A binder to this site on a nucleotidyltransferase domain-containing protein from Cyanophyceae faces mixed chemistry: a cluster of aspartates, a helical stretch where arginines flank small alanine and glycine residues, and a patch of aromatic and aliphatic side chains. The structures and binding effects described here are all computed predictions, not measurements.

Target sequence: MLKTATLTAECLQNMTDTIVSEVDPDKVILFGSHARGEANQQSDVDLLVVTTQPFGPQNSRRGMAARLGRSLSRFLIPTDILLYTTEEVEAWQGSRNHVITQAMKEGQVLYERSRSGQGSTASSLS

Starting minibinder, 85 residues: PHEVILEIEDKNGNEYEYTFNIKGKSIEEIARILVSIASKTAGIKEKKELFKIIERRLRKREKYFKHKQRISIYFLYTFLQILLQ

The predicted pose of the binder on its target:
């Protein structure tokens, strides 16, 4: 039996910070058993990572997943990462039987990119 | 169509993607196929532990199998080697 670390709020925040540093995402959402409060020690941490940049030859989905997997391995918690772009998430809106829709519905938002300016650099007009 | 996409990185950093038609296969059969390929591709020796993880992930997604499902094991080979030493 594998001995995995327990998912604490501090650990989850550190994992989220790592993801944000690695991929600069639009959102990070915890879903699945951990988000429902039903997790046990063998449960994966299910994470939806929504990116703004499309995947391409120099930034492949597989390469990003590999980088995240390596960066998160130090937390010693099994992690199941779903990587989708904002466009892909939007394309699945309204589908009730897609894992993305379920993650958006039941998930806990751990990080969401700020849309408004920070501090004195305000240039947006709404 | 019922498909699973298996995403793998080997120990040298080479990336692979395999697509499987899973219609008519049990979760256990699918898990054995994925474990066999992942073990060969990524060099993961801990087949029993890999099977448990893959089977668990497949069962969580069983209701979504009419859509393509992605199973990534990039994290798992490093994770398993650290924890089982």
């Amino acid at each position: 039996m594998l001995k995995t670390a327990t998912l604490t709020a501090e650990c989850l925040q550190n994992m989220t910070d790592t993801i944000v540093s690695e991929v600069d995402p639009d959102k990070v959402i915890l879903f699945g058993s951990h988000a429902r409060g039903e997790a046990n020690q063998q449960s994966d941490v299910d994470l939806l990572v929504v990116t703004t940049q499309p995947f391409g030859p120099q930034n492949s989905r597989r390469g990003m997943a590999a980088r995240l997997g390596r960066s998160l391995s130090r937390f010693l918690i099994p992690t199941d990462i779903l990587l989708y772009t904002t466009e892909e998430v939007e394309a699945w809106q309204g589908s009730r039987n897609h894992v993305i829709t379920q993650a958006m519905k039941e998930g806990q938002v751990l990080y969401e990119r700020s849309r408004s300016g920070q501090g004195s650099t305000a240039s947006s007009l709404s | 169509p019922h498909e699973v996409i298996l995403e793998i990185e080997d120990k040298n950093g080479n990336e692979y993607e395999y697509t499987f038609n899973i219609k008519g296969k049990s979760i256990e059969e699918i898990a054995r196929i994925l474990v066999s390929i992942a073990s060969k591709t990524a060099g993961i020796k801990e087949k029993k532990e890999l099977f448990k993880i893959i089977e668990r992930r497949l069962r969580k997604r069983e209701k979504y199998f009419k859509h393509k499902q992605r199973i990534s094991i990039y994290f798992l080979y490093t994770f398993l080697q650290i924890l089982l030493q």

At the start, the binder's second helix presents R56, R57, K60 and R61 to target D44, D46 and D80. Binder strands and loops cover the target helix from R61 to S73 and the patch around target H98. Each variant is made from the baseline, the best design so far, and compared with it. Changes always name binder residues.

The first variant is Y64→F + I82→T. Y64, in a loop, rests against target N97, H98, V99 and Q102, while I82, on strand 4, touches target L76. Predicted binding is about the same, and the starting design stays the baseline. F64 keeps all of its partners but Q102, and T82 still reaches target L76, suggesting that the tyrosine hydroxyl and the larger isoleucine contribute little.

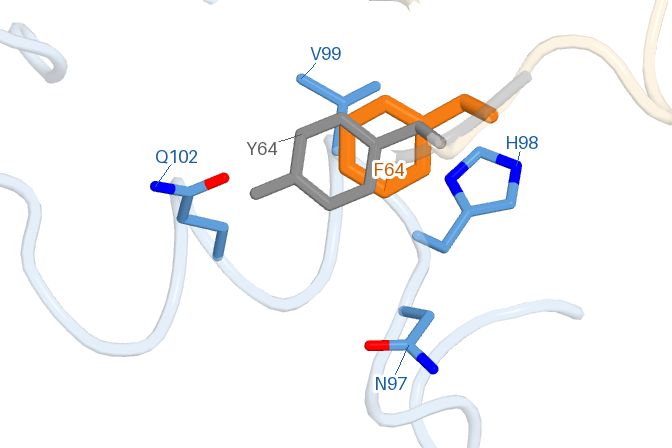
Y64→F beside target N97, H98, V99 and Q102, with the old side chain gray, the new one orange and target residues blue. Each close-up shows one of several predicted models, with close polar atoms joined by dashes; some don't hold up in repeat predictions, and the text doesn't count them.

In R57→N + L80→V, the original arginine forms a salt bridge with target D44, contacts D80 and hydrogen-bonds to the T79 backbone. Binder L80, on strand 4, touches target L2. The predicted effect is negative. The model cannot place this variant reliably, but short, neutral asparagine is plausibly a poor substitute for arginine among aspartates.

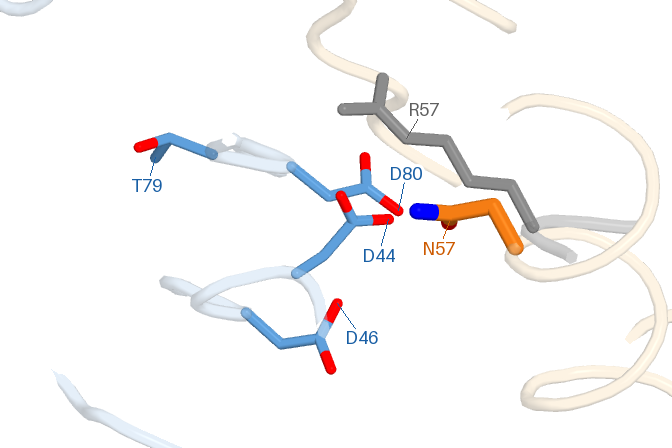
R57→N overlaid on the baseline pose, near target D44, D46, T79 and D80.

L76→I + Q81→Y alters a loop residue and a strand 4 residue, neither in steady contact with the target. The pair is predicted to boost binding and becomes the baseline. The binder shifts, setting I76 against target A65 and A66. Y81 lies against target R61, A65, I81, L82 and L83 and hydrogen-bonds to the backbone of that L83. Tyrosine's ring and hydroxyl seem suited to a nonpolar surface with exposed backbone, although the two changes cannot be credited separately.

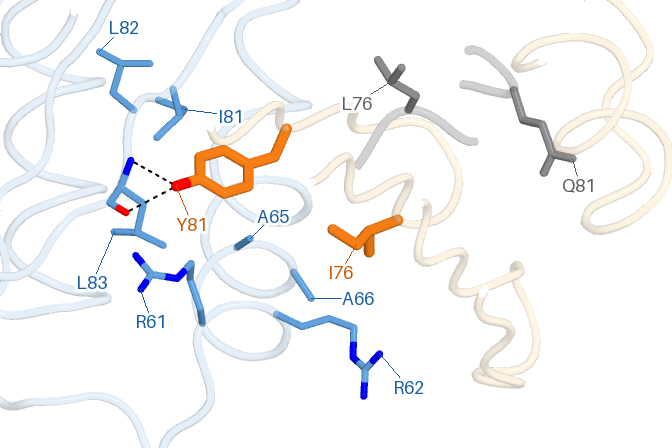
Q81→Y and L76→I near target R61, A65, A66 and I81 to L83, with the old binder overlaid on the new pose.

Next comes E9→Q + R56→N. E9, on strand 1, only grazes target A66 and R70, whereas R56 pairs with target D44 and hydrogen-bonds to the Q42 backbone. This variant is much less likely to bind, by the model. N56 hardly reaches D44, the pose moves, and binder Y81 loses target R61 and L83. Losing the salt bridge may loosen the interface well beyond that position.

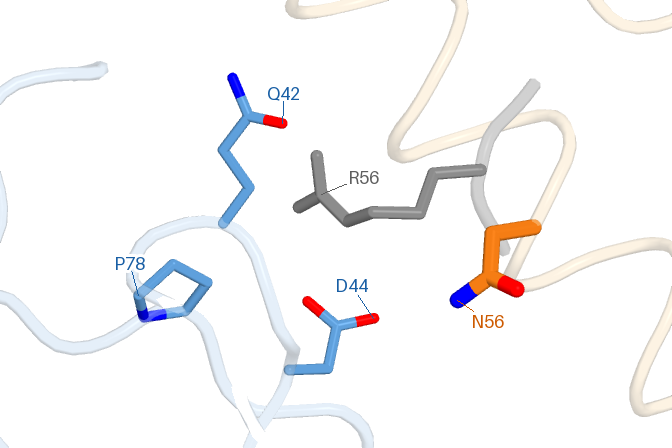
R56→N beside target Q42, D44 and P78.

R56→V + F79→R + Y81→E replaces the same partner of target D44 and two strand 4 rings: F79, which touches target G69 and I81, and Y81, which spans target R61, A65 and I81 to L83. The predicted effect is strongly negative. No dependable pose emerges. Likely costs are the missing salt bridge and the placement of two charges against largely nonpolar surface.

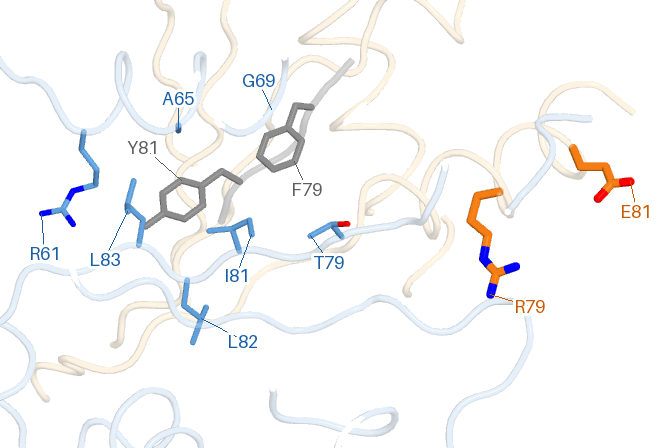
Y81→E and F79→R overlaid on the baseline pose, near target R61, A65, G69 and I81 to L83.

R56→F + K68→R changes the arginine that holds target Q42 and D44, along with a loop lysine that has no steady partner. It is predicted to diminish binding sharply, and the binder's placement is uncertain. Because the lysine change is conservative, suspicion falls on F56, which can neither pair with a carboxylate nor donate a side-chain hydrogen bond.

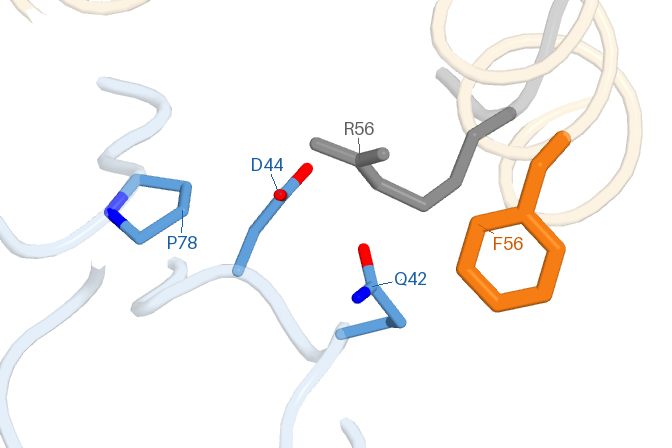
R56→F beside target Q42, D44 and P78.

With R56→N + R57→N + F79→D, the outgoing arginines between them contact target Q42, D44, T79 and D80, and the phenylalanine touches target G69 and I81. By the model, binding is far less likely. There is no trustworthy structure to inspect, but removing two positive charges and adding a negative one probably suits the aspartate cluster poorly.

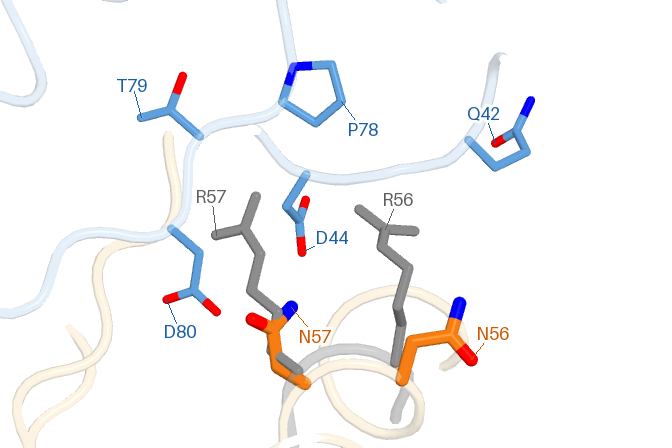
R57→N and R56→N overlaid on the baseline pose, near target Q42, D44, T79 and D80.

R56→M + I76→V exchanges the arginine at target Q42 and D44 and shortens the isoleucine lying on target A65 and A66. The predicted effect is negative. M56 still rests against D44, V76 contacts target R70 instead of the alanines, and binder Y81 loses target R61. Flexible methionine may preserve some of arginine's packing, but it cannot supply the charge.

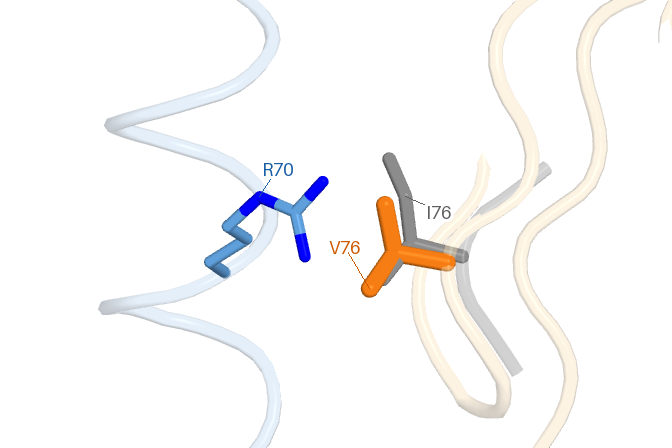
I76→V near target R70, with the old binder overlaid on the new pose.

In E15→R + R56→L + F79→L, the original E15, on strand 2, forms a salt bridge with target R62, R56 forms one with target D44, and F79 touches target G69 and I81. The set is predicted to diminish binding greatly. The model settles on no clear pose. Both ion pairs are presumably lost, and R15 may repel target R62.

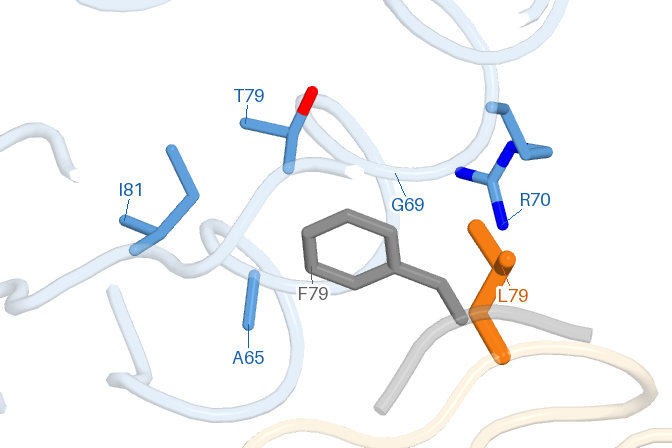
F79→L overlaid on the baseline pose, near target A65, G69 and I81.

Y64→L + Y74→D + Y81→W replaces three tyrosines. Y64 touches target H98 and V99, Y74 on strand 3 brushes target A65, and Y81 packs around target L83 and bonds to its backbone. The variant is much less likely to bind, by the model. Without a reliable pose, contacts cannot explain the result, though lost ring packing and tryptophan's extra bulk are both candidates.

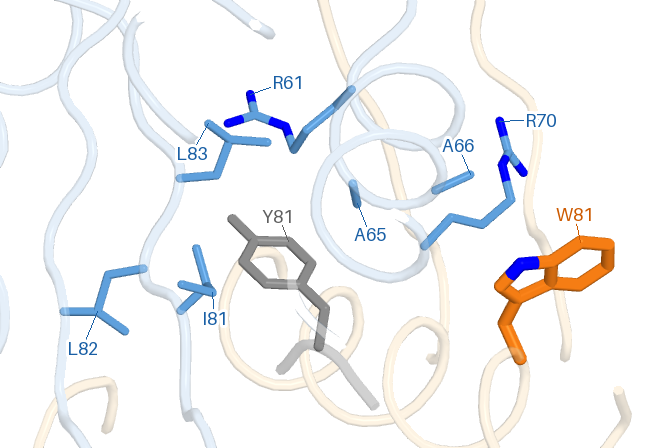
Y81→W overlaid on the baseline pose, near target R61, A65 and I81 to L83.

I53→L + S72→P + L83→T involves two residues without steady target contacts, in helix 2 and strand 3, and a strand 4 leucine that touches target R61 and Y84. The predicted effect is strongly positive, and this becomes the baseline. In a shifted pose, P72 sits on target A65, L53 grazes target D44, and T83 has no steady partner. Binder R57 gains a salt bridge to target D80 and binder H67 meets target W92, although binder R70 now lies near the like-charged target R61. The gain may come from reseating the whole binder, and no single change can claim it.

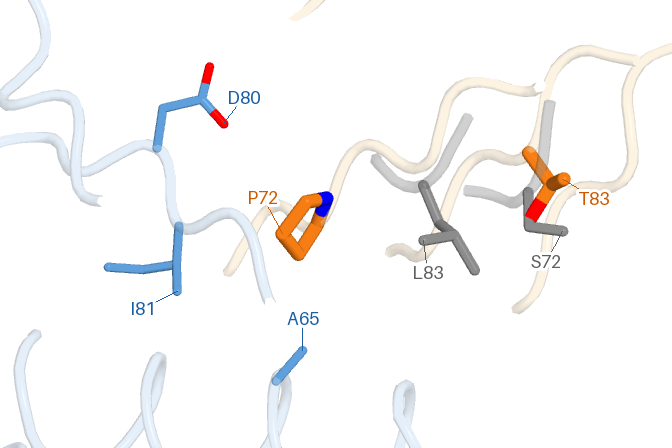
L83→T and S72→P with target A65, D80 and I81, the old binder overlaid on the new pose.

E7→Y + R61→M + Y74→S acts on three regions. E7, on strand 1, pairs with target R62, binder R61 pairs with target D80, and Y74 now lies across target G69, R70 and S73. These changes are predicted to diminish binding severely. The resulting pose is unresolved, but the loss of two salt bridges and a broad ring contact is a reasonable explanation.

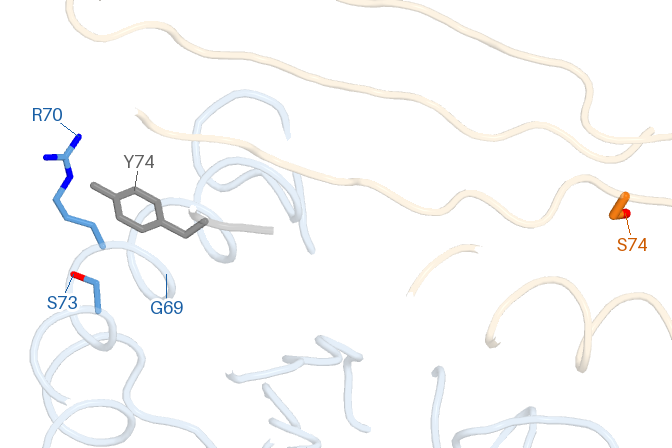
Y74→S overlaid on the baseline pose, near target G69, R70 and S73.

R70→Y + P72→S replaces the strand 3 arginine next to target R61 and restores serine where proline touches target A65. The predicted effect is neutral, so the baseline stands. Y70 contacts target R61 and Y84 and hydrogen-bonds to the target L83 backbone, while S72 only skims target A65 and I81. Relief of repulsion may offset lost proline packing, or neither change may matter much.

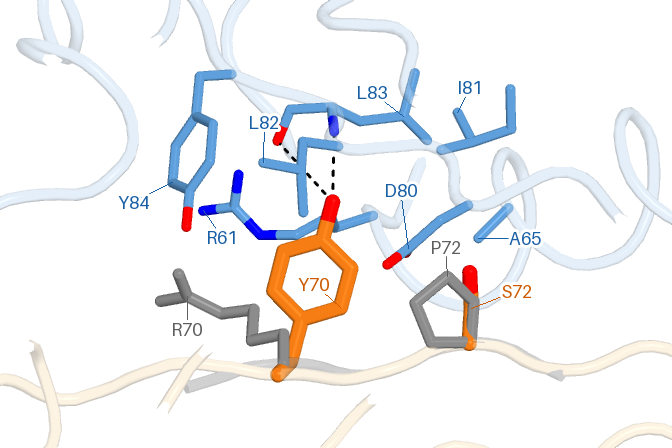
R70→Y and P72→S near target R61, A65, I81, L83 and Y84.

For E7→L + E9→S + I76→D, the existing contacts are E7's salt bridge to target R62, E9's light touch on target A66, and I76's packing against target M1. Binding becomes less likely, by the model. L7 still lies against R62 without pairing with its charge, and neither S9 nor D76 holds a steady contact. The lost ion pair and the lost nonpolar contact could each contribute.

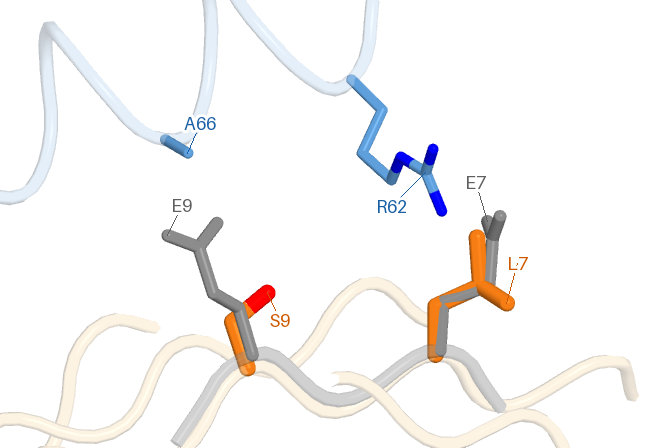
E7→L and E9→S near target R62 and A66.

R56→Y + K66→H + P72→W changes the arginine paired with target D44, a loop lysine without a steady partner, and the proline on target A65. The predicted effect is large and negative. The binder moves, leaving Y56 in faint contact with target Q42 to D44 and W72 just reaching target R62. Binder R57 also loses its salt bridge to target D80. The missing charge and two bulky rings may together unseat the binder.

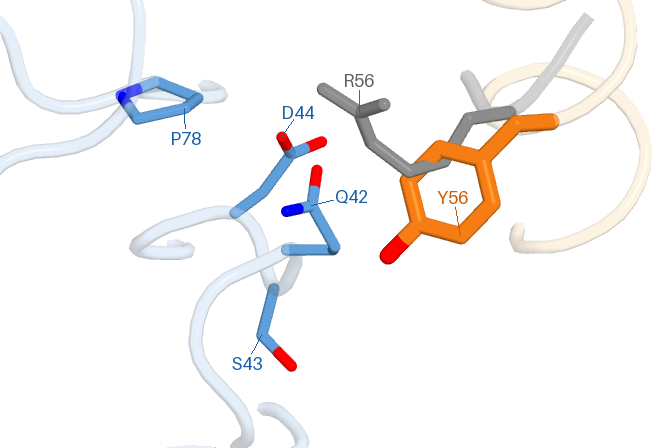
R56→Y beside target Q42, S43, D44 and P78.

In E7→A + K60→S + Y81→D, E7 and Y81 both start out against target R62, while K60 forms salt bridges with target D44, D46 and D80. The model rates the variant far less likely to bind and gives it no secure placement. Serine cannot reproduce lysine's three-way charge pairing, which is a likely cause alongside the changes at target R62.

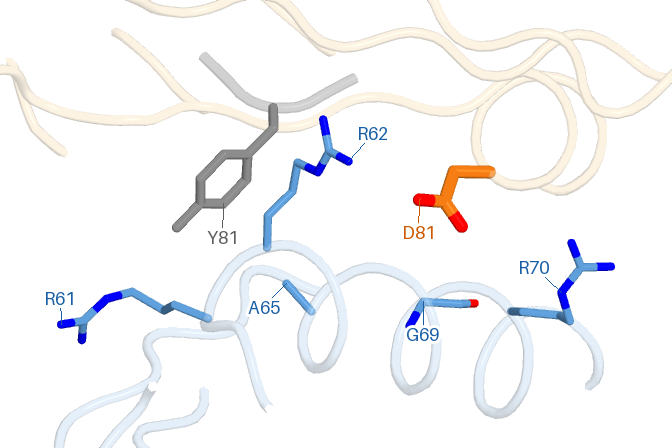
Y81→D overlaid on the baseline pose, near target R61, R62 and A65.

The best design overall carries I53→L + S72→P + L76→I + Q81→Y + L83→T. By the model, it is far more likely to bind than the start, and its interface is predicted with confidence.

Final sequence: PHEVILEIEDKNGNEYEYTFNIKGKSIEEIARILVSIASKTAGIKEKKELFKLIERRLRKREKYFKHKQRIPIYFIYTFLYITLQ

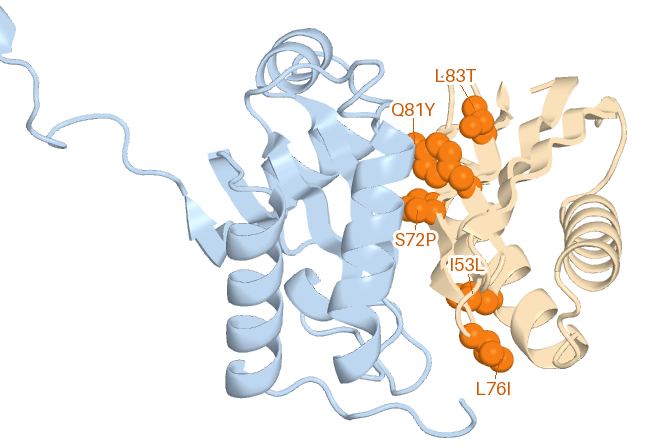
The final complex, with the target pale blue, the binder pale orange and side chains that differ from the start as orange spheres.

The predictions favor a binder that meets target D44, D46 and D80 with long, positive side chains at positions 56, 57, 60 and 61. Every variant that replaces one of these fares worse, though always with other changes alongside. The evidence is fullest for R56, where polar, aliphatic and aromatic substitutes all accompany weaker predicted binding. Opposite target R62, the favored residues are glutamates at binder positions 7 and 15.

Around these charges, the predictions favor ring packing: binder Y74 on target G69, R70 and S73, binder F79 on target A65 and A66, and binder Y81 on target R62. At the patch around target H98, binder H67 adds contact, and position 64 appears to accept tyrosine or phenylalanine. Compact proline or serine seems acceptable at binder position 72. The changes to avoid are neutralizing the basic helix, giving up the glutamates facing target R62, and putting charged side chains at binder positions 74, 76, 79 or 81. Binder positions with no steady target contact are worth varying, since both predicted gains include such changes and come with a shifted pose.